Q: The target is a nucleotide-binding universal stress protein of the UspA family, from Halobacteria: MIDTVVVATDGSASVRRAVDVALDLADRFDAEVHALYVIDESEVEASPEELRQDLHGALEESGQEALDGVRERTDREVVTEVREGRPADEISAYAREIDADVVATGTRGRHGEHRFLLGSVAERVVRSCPVPVLSVRQLA

The starting design is a 69-residue minibinder: QKNLIFAIVWYDEDNGDLFYIYFNPKGKKKITEEEFEEFINSEEIKLFIEFFKDLFGDGDIKVFYFIFD

Backbone model:
């Protein structure tokens, strides 16, 4: 039985398919939906120190827009959450915290390849996440 | 430590989409034929297979595994 679905979104077009499939899954099983955005600490730390606060604020605003985007795609109630840290670690930790049954996340594949390729975050989530991980990749 | 990851892949040839479901049966480094059959016939796997069939119709389903260091 699937009672709780977590969708990890960065707001990009590449994750949109995973969002839609996660929402369809929730509709099929009448499941609770959690949408999670993770502010990647490595992006903030890579910036000059005097710019980090502004970058963090911009990422937080982008995260709210991404989460709003998930809510707009469904009539189902969506619990939203923003975390900060290493994305794969935070996604896996959140799934444990809420006792999720499945995590949906996007992938970043290399262009033109037909292999089962995952972006670095998705690969790390698959390795560490305690529940099944759903991803979608459009080849063409 | 190596991790054994199973993946079920649904290929929608008409739209060129790949749909993956990954499972990590923690602690296992090798799997017998019987254990593999139990995995692919589990209720959890059946739920996801039925969901993909209902959503995307018939497709080419592959099951395989990865070993990560």
């Amino acid at each position: 039985m699937i009672d709780t679905v977590v969708v990890a979104t960065d707001g990009s077009a590449s994750v949109r398919r995973a969002v839609d499939v996660a929402l369809d899954l929730a509709d099929r099983f009448d499941a609770e939906v959690h949408a999670l955005y993770v502010i990647d600490e490595s992006e903030v730390e890579a910036s000059p120190e005097e710019l980090r606060q502004d970058l963090h604020g911009a990422l937080e605003e982008s995260g709210q827009e991404a989460l709003d985007g998930v809510r707009e795609r469904t009539d189902r109630e969506v619990v939203t959450e923003v975390r900060e840290g290493r994305p794969a670690d935070e996604i896996s930790a959140y799934a444990r915290e809420i006792d999720a049954d499945v995590v949906a996340t996007g992938t970043r594949g290399r262009h033109g390849e037909h292999r089962f390729l995952l972006g670095s975050v998705a690969e790390r989530v698959v390795r560490s996440c305690p529940v099944p991980v759903l991803s979608v990749r459009q080849l063409a | 430590q190596k991790n054994l990851i199973f993946a079920i892949v649904w290929y929608d040839e008409d739209n060129g989409d790949l749909f993956y479901i990954y499972f990590n049966p923690k602690g296992k480094k090798k799997i017998t034929e019987e254990e593999f059959e139990e995995f692919i016939n589990s209720e959890e796997i059946k739920l996801f297979i039925e969901f993909f069939k209902d959503l995307f119709g018939d497709g080419d389903i592959k099951v395989f595994y990865f070993i990560f260091d």

How does it sit?

A: Its second strand pairs with the target's edge strand, through backbone hydrogen bonds to target V133, S135, R137 and L139. Its second helix lays F48, F51 and L55 across a patch including target I2, V21, L25 and P132. Binder D17 and D54 form salt bridges with target R17 and R28. All structures and binding outcomes here are computed, not measured.

Q: The first candidate is V9F/Y22L/F51W. Binder V9 has no steady contact, Y22 touches target L118, V126 and V133, and F51 touches target V21, D24, L25 and R28. Would dropping it mean missing a better binder?

A: No, predicted binding declines. No reliable pose emerges, so contacts cannot explain why.

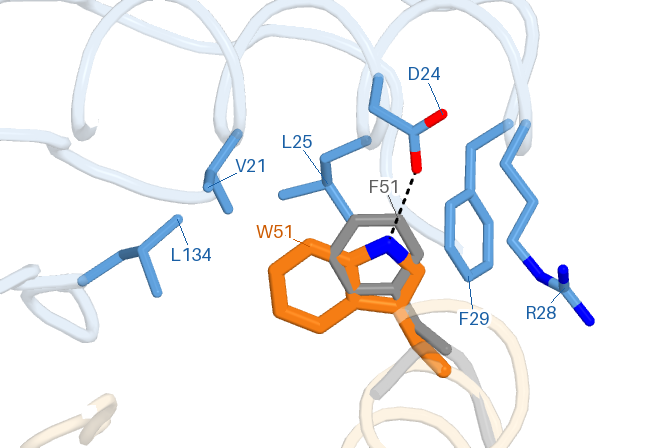
F51W near target V21, D24, L25 and R28, with the old side chain gray, the new one orange and target residues blue. Dashes in these pictures mark polar contacts in a single prediction; the text follows the consensus of the predictions, so the two can differ.

Q: In L18E/I21V, binder L18 pairs with target R137's backbone and touches L139, while binder I21 only grazes the target. Does binding go down?

A: No, it is predicted to rise, making this the running best. E18 keeps those contacts and adds a salt bridge to target R137, the likely gain, though I21V is not tested separately.

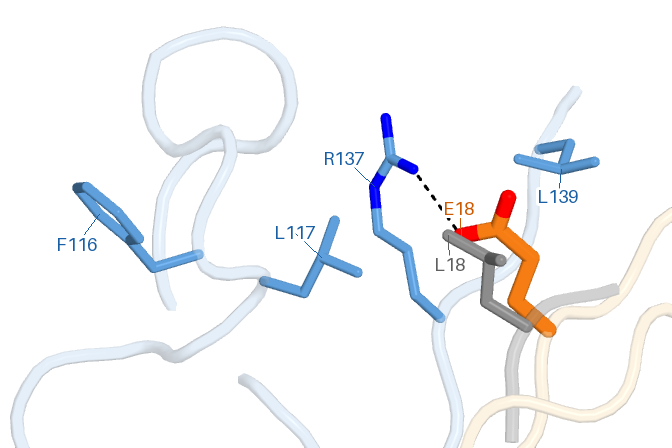
L18E with target R137 and L139.

Q: Binder D17 bridges to target R17, and E50 brushes target R28. Could D17E/E50D weaken the interaction?

A: Unlikely; it should strengthen it, and both substitutions carry forward. The longer E17 keeps the bridge and lies against target R17, perhaps fitting better, while D50 remains marginal. Binder D12 loses its own bridge to that arginine.

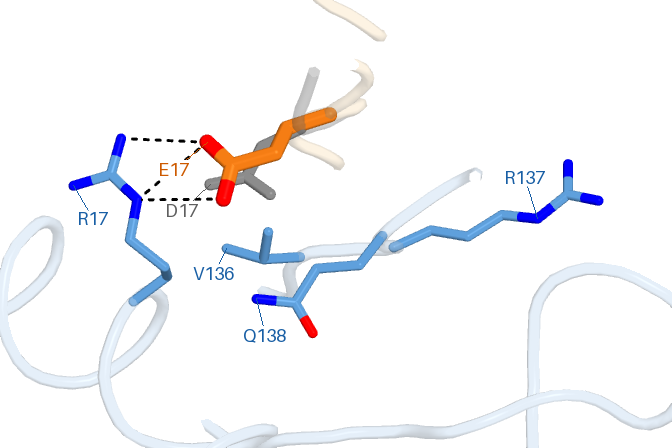
D17E with target R17, V136 and Q138.

Q: Besides that E17 bridge, binder N24 hydrogen-bonds to the backbone of target V126 and R127, and F52 grazes target V21 and L134. Is E17H/N24F/F52Y stronger or weaker?

A: Far weaker in prediction, with no trustworthy pose. Losing the acid and the hydrogen-bonding amide could both matter, but the causes cannot be separated.

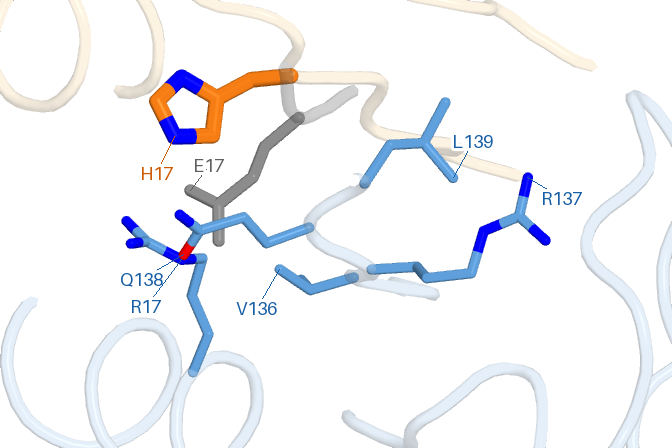
E17H with target R17, V136 and Q138.

Q: Suppose N3W/G16R/F48H is introduced. Binder N3 skims target R127, G16 pairs with target L139, and F48 rests on target I2, V102 and P132. What happens?

A: Binding would probably weaken greatly. W3 reaches target R127 and R16 adds hydrogen bonds to target Q138 and A140, but H48 trades its hydrophobic contacts for target M1. A polar ring may suit that greasy patch poorly.

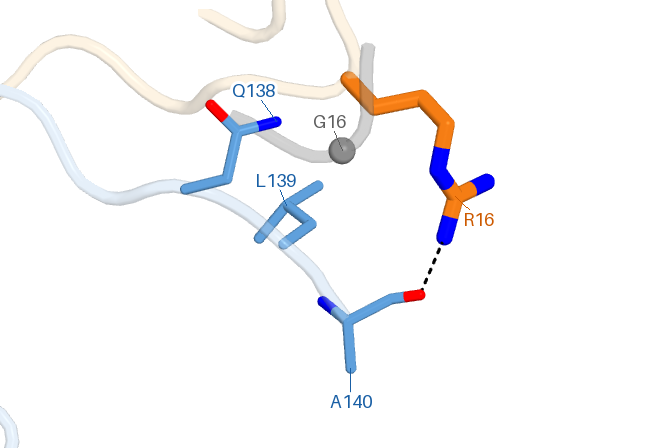
G16R with target Q138, L139 and A140.

Q: Binder F52 lightly touches target L134, and F68 leans on target E123 and R127. Would skipping F52H/F68E mean missing a better binder?

A: No, predicted binding falls sharply, and the pose is uncertain. Both substitutions replace hydrophobic rings with polar groups, and the new acid might repel target E123.

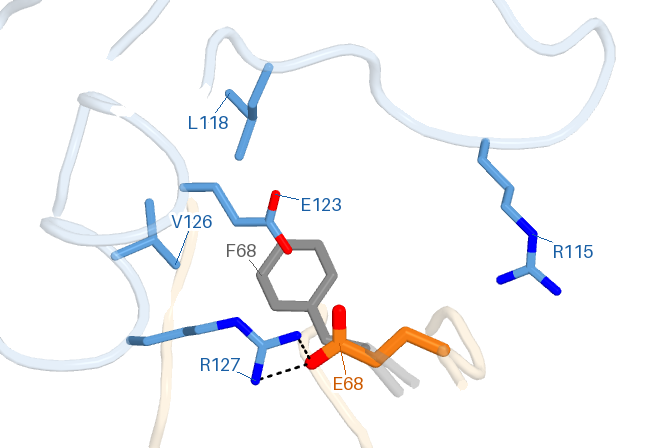
F68E with target E123, V126 and R127.

Q: With N24H/E44W, binder N24 starts out bonded to the backbone of target V126 and R127, and E44 barely reaches target P132. Does binding drop?

A: Yes, steeply in the prediction. H24 keeps the bonds and W44 meets target I2, but binder L47 loses target I2 and F48 loses target P132. The tryptophan may displace useful packing.

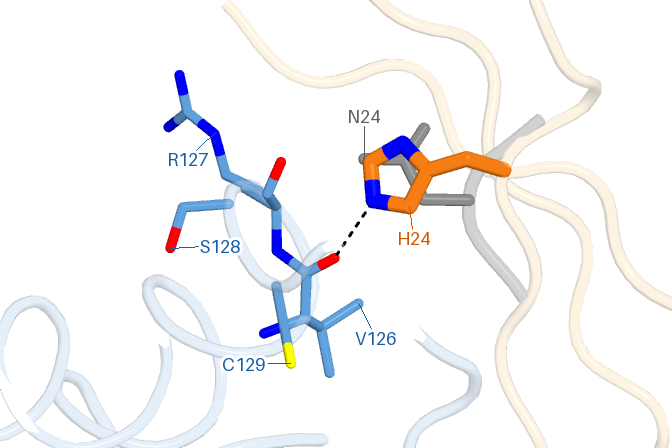
N24H with target V126 and R127.

Q: Binder Y11 touches target L139, and F68 touches target E123 and R127. Could Y11K/F68V weaken the interaction?

A: Unlikely; it should stay similar, so the running best stands. K11 makes no steady contact, V68 keeps only target R127, and binder G16 loses its backbone bond. Neither ring seems essential here.

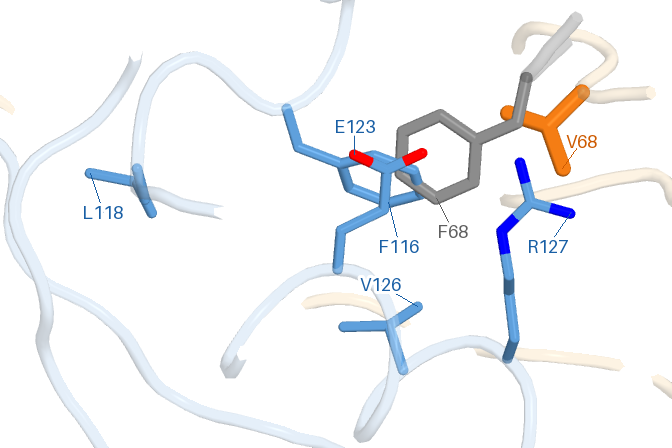
F68V with target E123 and R127.

Q: G16N/F68L changes that same binder ring, plus the glycine paired with target L139. Stronger or weaker?

A: Stronger, as modelled, and it becomes the running best. N16 keeps the pairing, packs against target L139 and bonds to the backbone of A140, plausibly securing the strand's end. L68 preserves the ring's contacts.

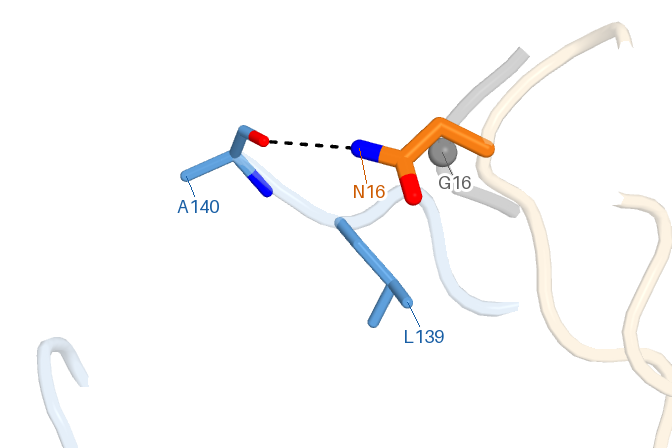
G16N with target L139 and A140.

Q: Suppose N15D/E17D/D69E comes next. Binder N15 grazes target R17, E17 bridges to it, and D69's backbone bonds to target R127. What happens?

A: Probably little change in binding, and nothing carries forward. Binder D12, D15 and D17 all bridge to target R17, while E69 keeps the backbone bond. Extra acids around one arginine apparently add little.

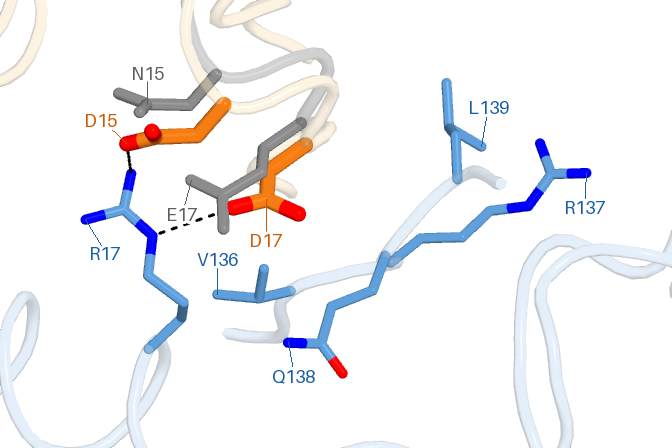
E17D and N15D with target R17, V136 and Q138.

Q: Binder F48 covers target I2, V102 and P132, and D54 bridges to target R28. Would discarding F48A/D54N mean missing a better binder?

A: No, computed binding is far weaker. A48 has no steady contact and N54 hardly reaches the arginine. Lost hydrophobic bulk and lost charge could each contribute.

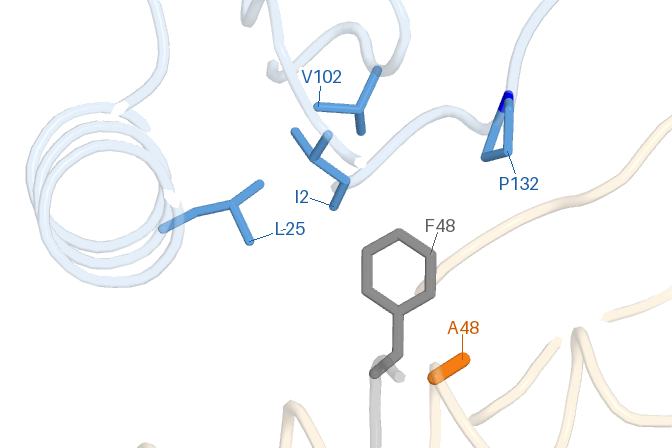
F48A with target I2, V102 and P132.

Q: In N3V/Y20F/N24P, binder N3 skims target R127, Y20 pairs with target S135, and N24 bonds to the backbone of target V126 and R127. Does binding go down?

A: No, the prediction improves, giving a new running best. V3 stays marginal, and F20 keeps the pairing while lying against target R137. P24 exchanges hydrogen bonds for packing on target P130, V131 and P132, and binder P25 now meets target R127. The added packing may outweigh the lost bonds, though no substitution is isolated.

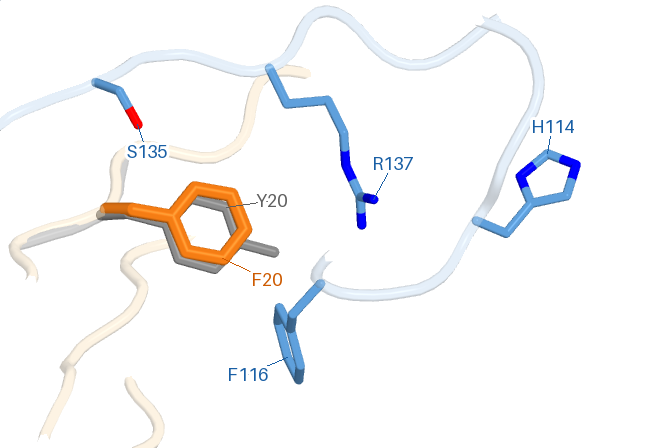
Y20F with target F116, S135 and R137.

Q: Binder N16 bonds to target Q138 and L139, and E17 bridges to target R17. Could N16H/E17V weaken the interaction?

A: Yes, it likely weakens it greatly. H16 has no steady contact, V17 only grazes target R137 and L139, and binder E18 takes up the bridge to target R17. This end of the strand appears to slip.

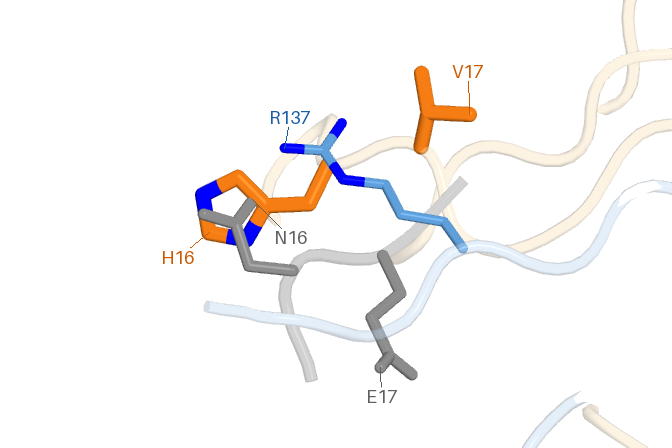
E17V and N16H near target R137, with the old binder laid onto the new pose.

Q: Binder Y11 touches target L139, and P25 touches target R127. Is Y11K/P25I stronger or weaker?

A: Weaker, by prediction. K11 still reaches target L139, but I25 loses contact and binder P24 leaves target V131 and P132. Since an earlier candidate tolerates Y11K, the loop change is the likelier cause.

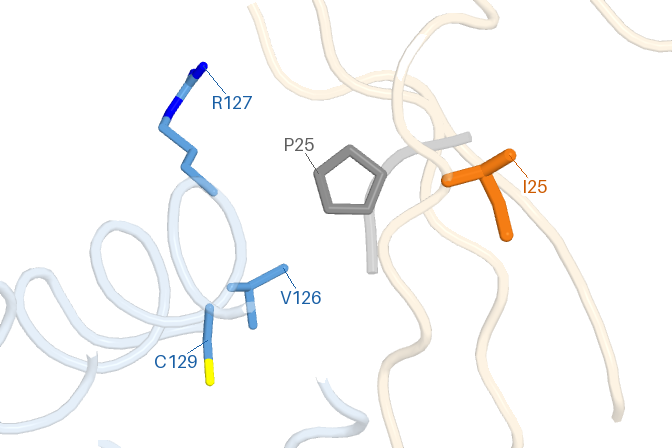
P25I with target V126, R127 and C129.

Q: Suppose F20L/F51W is made. Binder F20 lies against target R137, and F51 against target V21, D24, L25 and R28. What happens?

A: Binding would probably weaken a great deal. L20 trades target R137 for F116. W51 gains target F29 and L134 but loses D24, and binder F48 comes off target V102. The larger ring may crowd the helix, although L20 could share the blame.

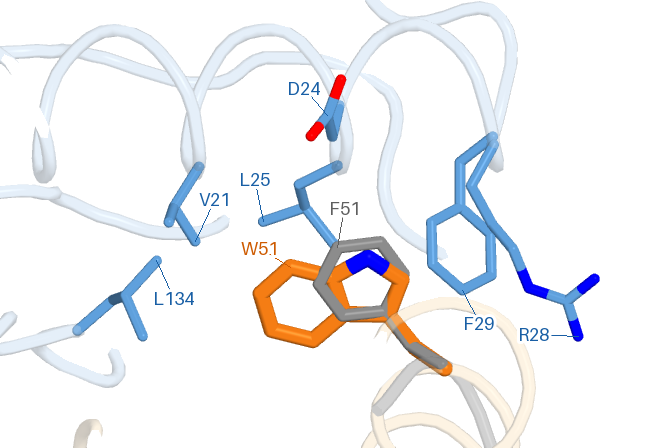
F51W with target V21, L25, R28, F29 and L134.

Q: Binder N15 and D69 use their backbones to bond to target Q138 and R127, and L47 touches target I2 and F29. Would dropping N15K/L47I/D69N mean missing a better binder?

A: No, predicted binding is about the same, and the running best stands. I47 retains target F29, and N69 keeps a bond that needs no particular side chain. K15 sits near the like charge of target R17 without evident cost.

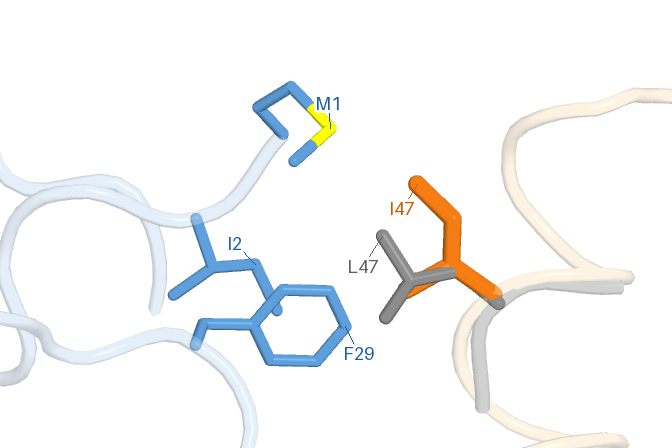
L47I with target I2 and F29.

Q: L47A/D54E changes that binder leucine and the aspartate bridging to target R28. Does binding go down?

A: Yes, it is expected to. E54 keeps the bridge, whereas A47 has no steady contact, so lost hydrophobic packing is the likelier explanation.

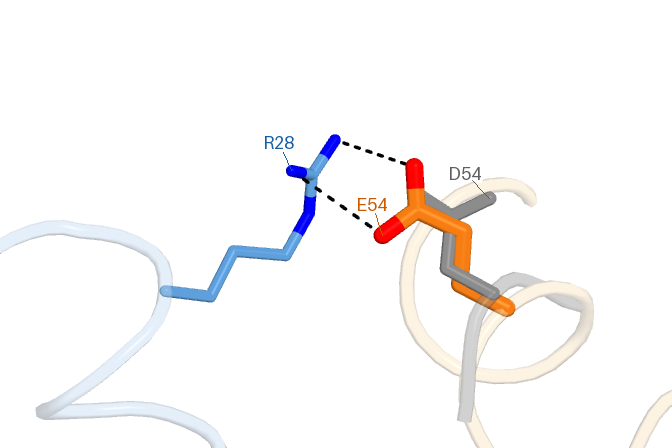
D54E with target R28.

Q: Binder Q1's backbone bonds to target R127, and F20 pairs with target S135 while touching R137. Could Q1F/F20I weaken the interaction?

A: Yes, it likely does. The backbone bonds survive, but I20 misses target R137, as leucine does. A flat ring probably suits the arginine better than a branched side chain.

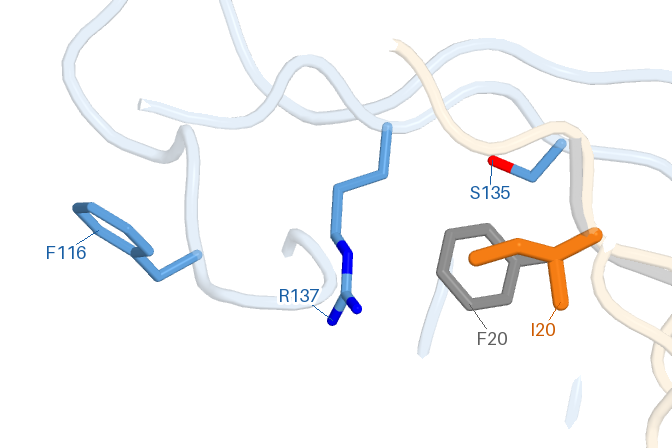
F20I with target F116, S135 and R137.

Q: Binder W10 has no steady target contact, and F48 sits on target I2, V102 and P132. Is W10F/F48Y stronger or weaker?

A: Stronger in prediction, and both substitutions are kept. F10 still makes no steady contact and Y48 retains only target I2, so the contacts do not explain the gain.

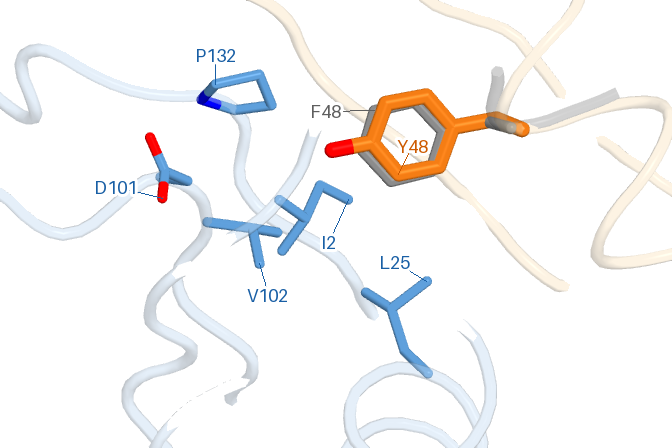
F48Y with target I2, V102 and P132.

Q: Which design is best overall?

A: That last candidate, with a confidently modelled interface and far better predicted binding than the start. It carries N3V/W10F/G16N/D17E/L18E/Y20F/I21V/N24P/F48Y/E50D/F68L.

Its sequence is: QKVLIFAIVFYDEDNNEEFFVYFPPKGKKKITEEEFEEFINSEEIKLYIDFFKDLFGDGDIKVFYFILD

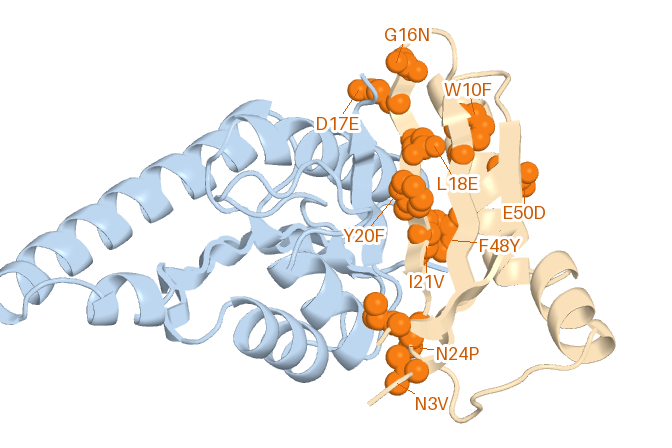
The whole final complex, with the target pale blue, the binder pale orange and side chains that differ from the start as orange spheres.

Q: What does this target want from a binder?

A: The predictions favor a strand, binder positions 16 to 22, paired with the target's edge from V133 to L139. Along it they favor asparagine at 16, acids at 17 and 18 for target R17 and R137, and phenylalanine at 20. Prolines at binder 24 and 25 suit the stretch from target R127 to P132, and leucine serves at binder 68.

On the binder's helix, they favor leucine or isoleucine at 47, phenylalanine or tyrosine at 48, phenylalanine at 51 and 52, and an acid at 54 facing target R28.

They argue against removing the acid at binder 17, shrinking 47 or 48 to alanine, and placing branched side chains at 20, rings like histidine or phenylalanine at 24, tryptophan at 51, or more polar rings at 52. Because substitutions always come in groups, each preference remains an inference.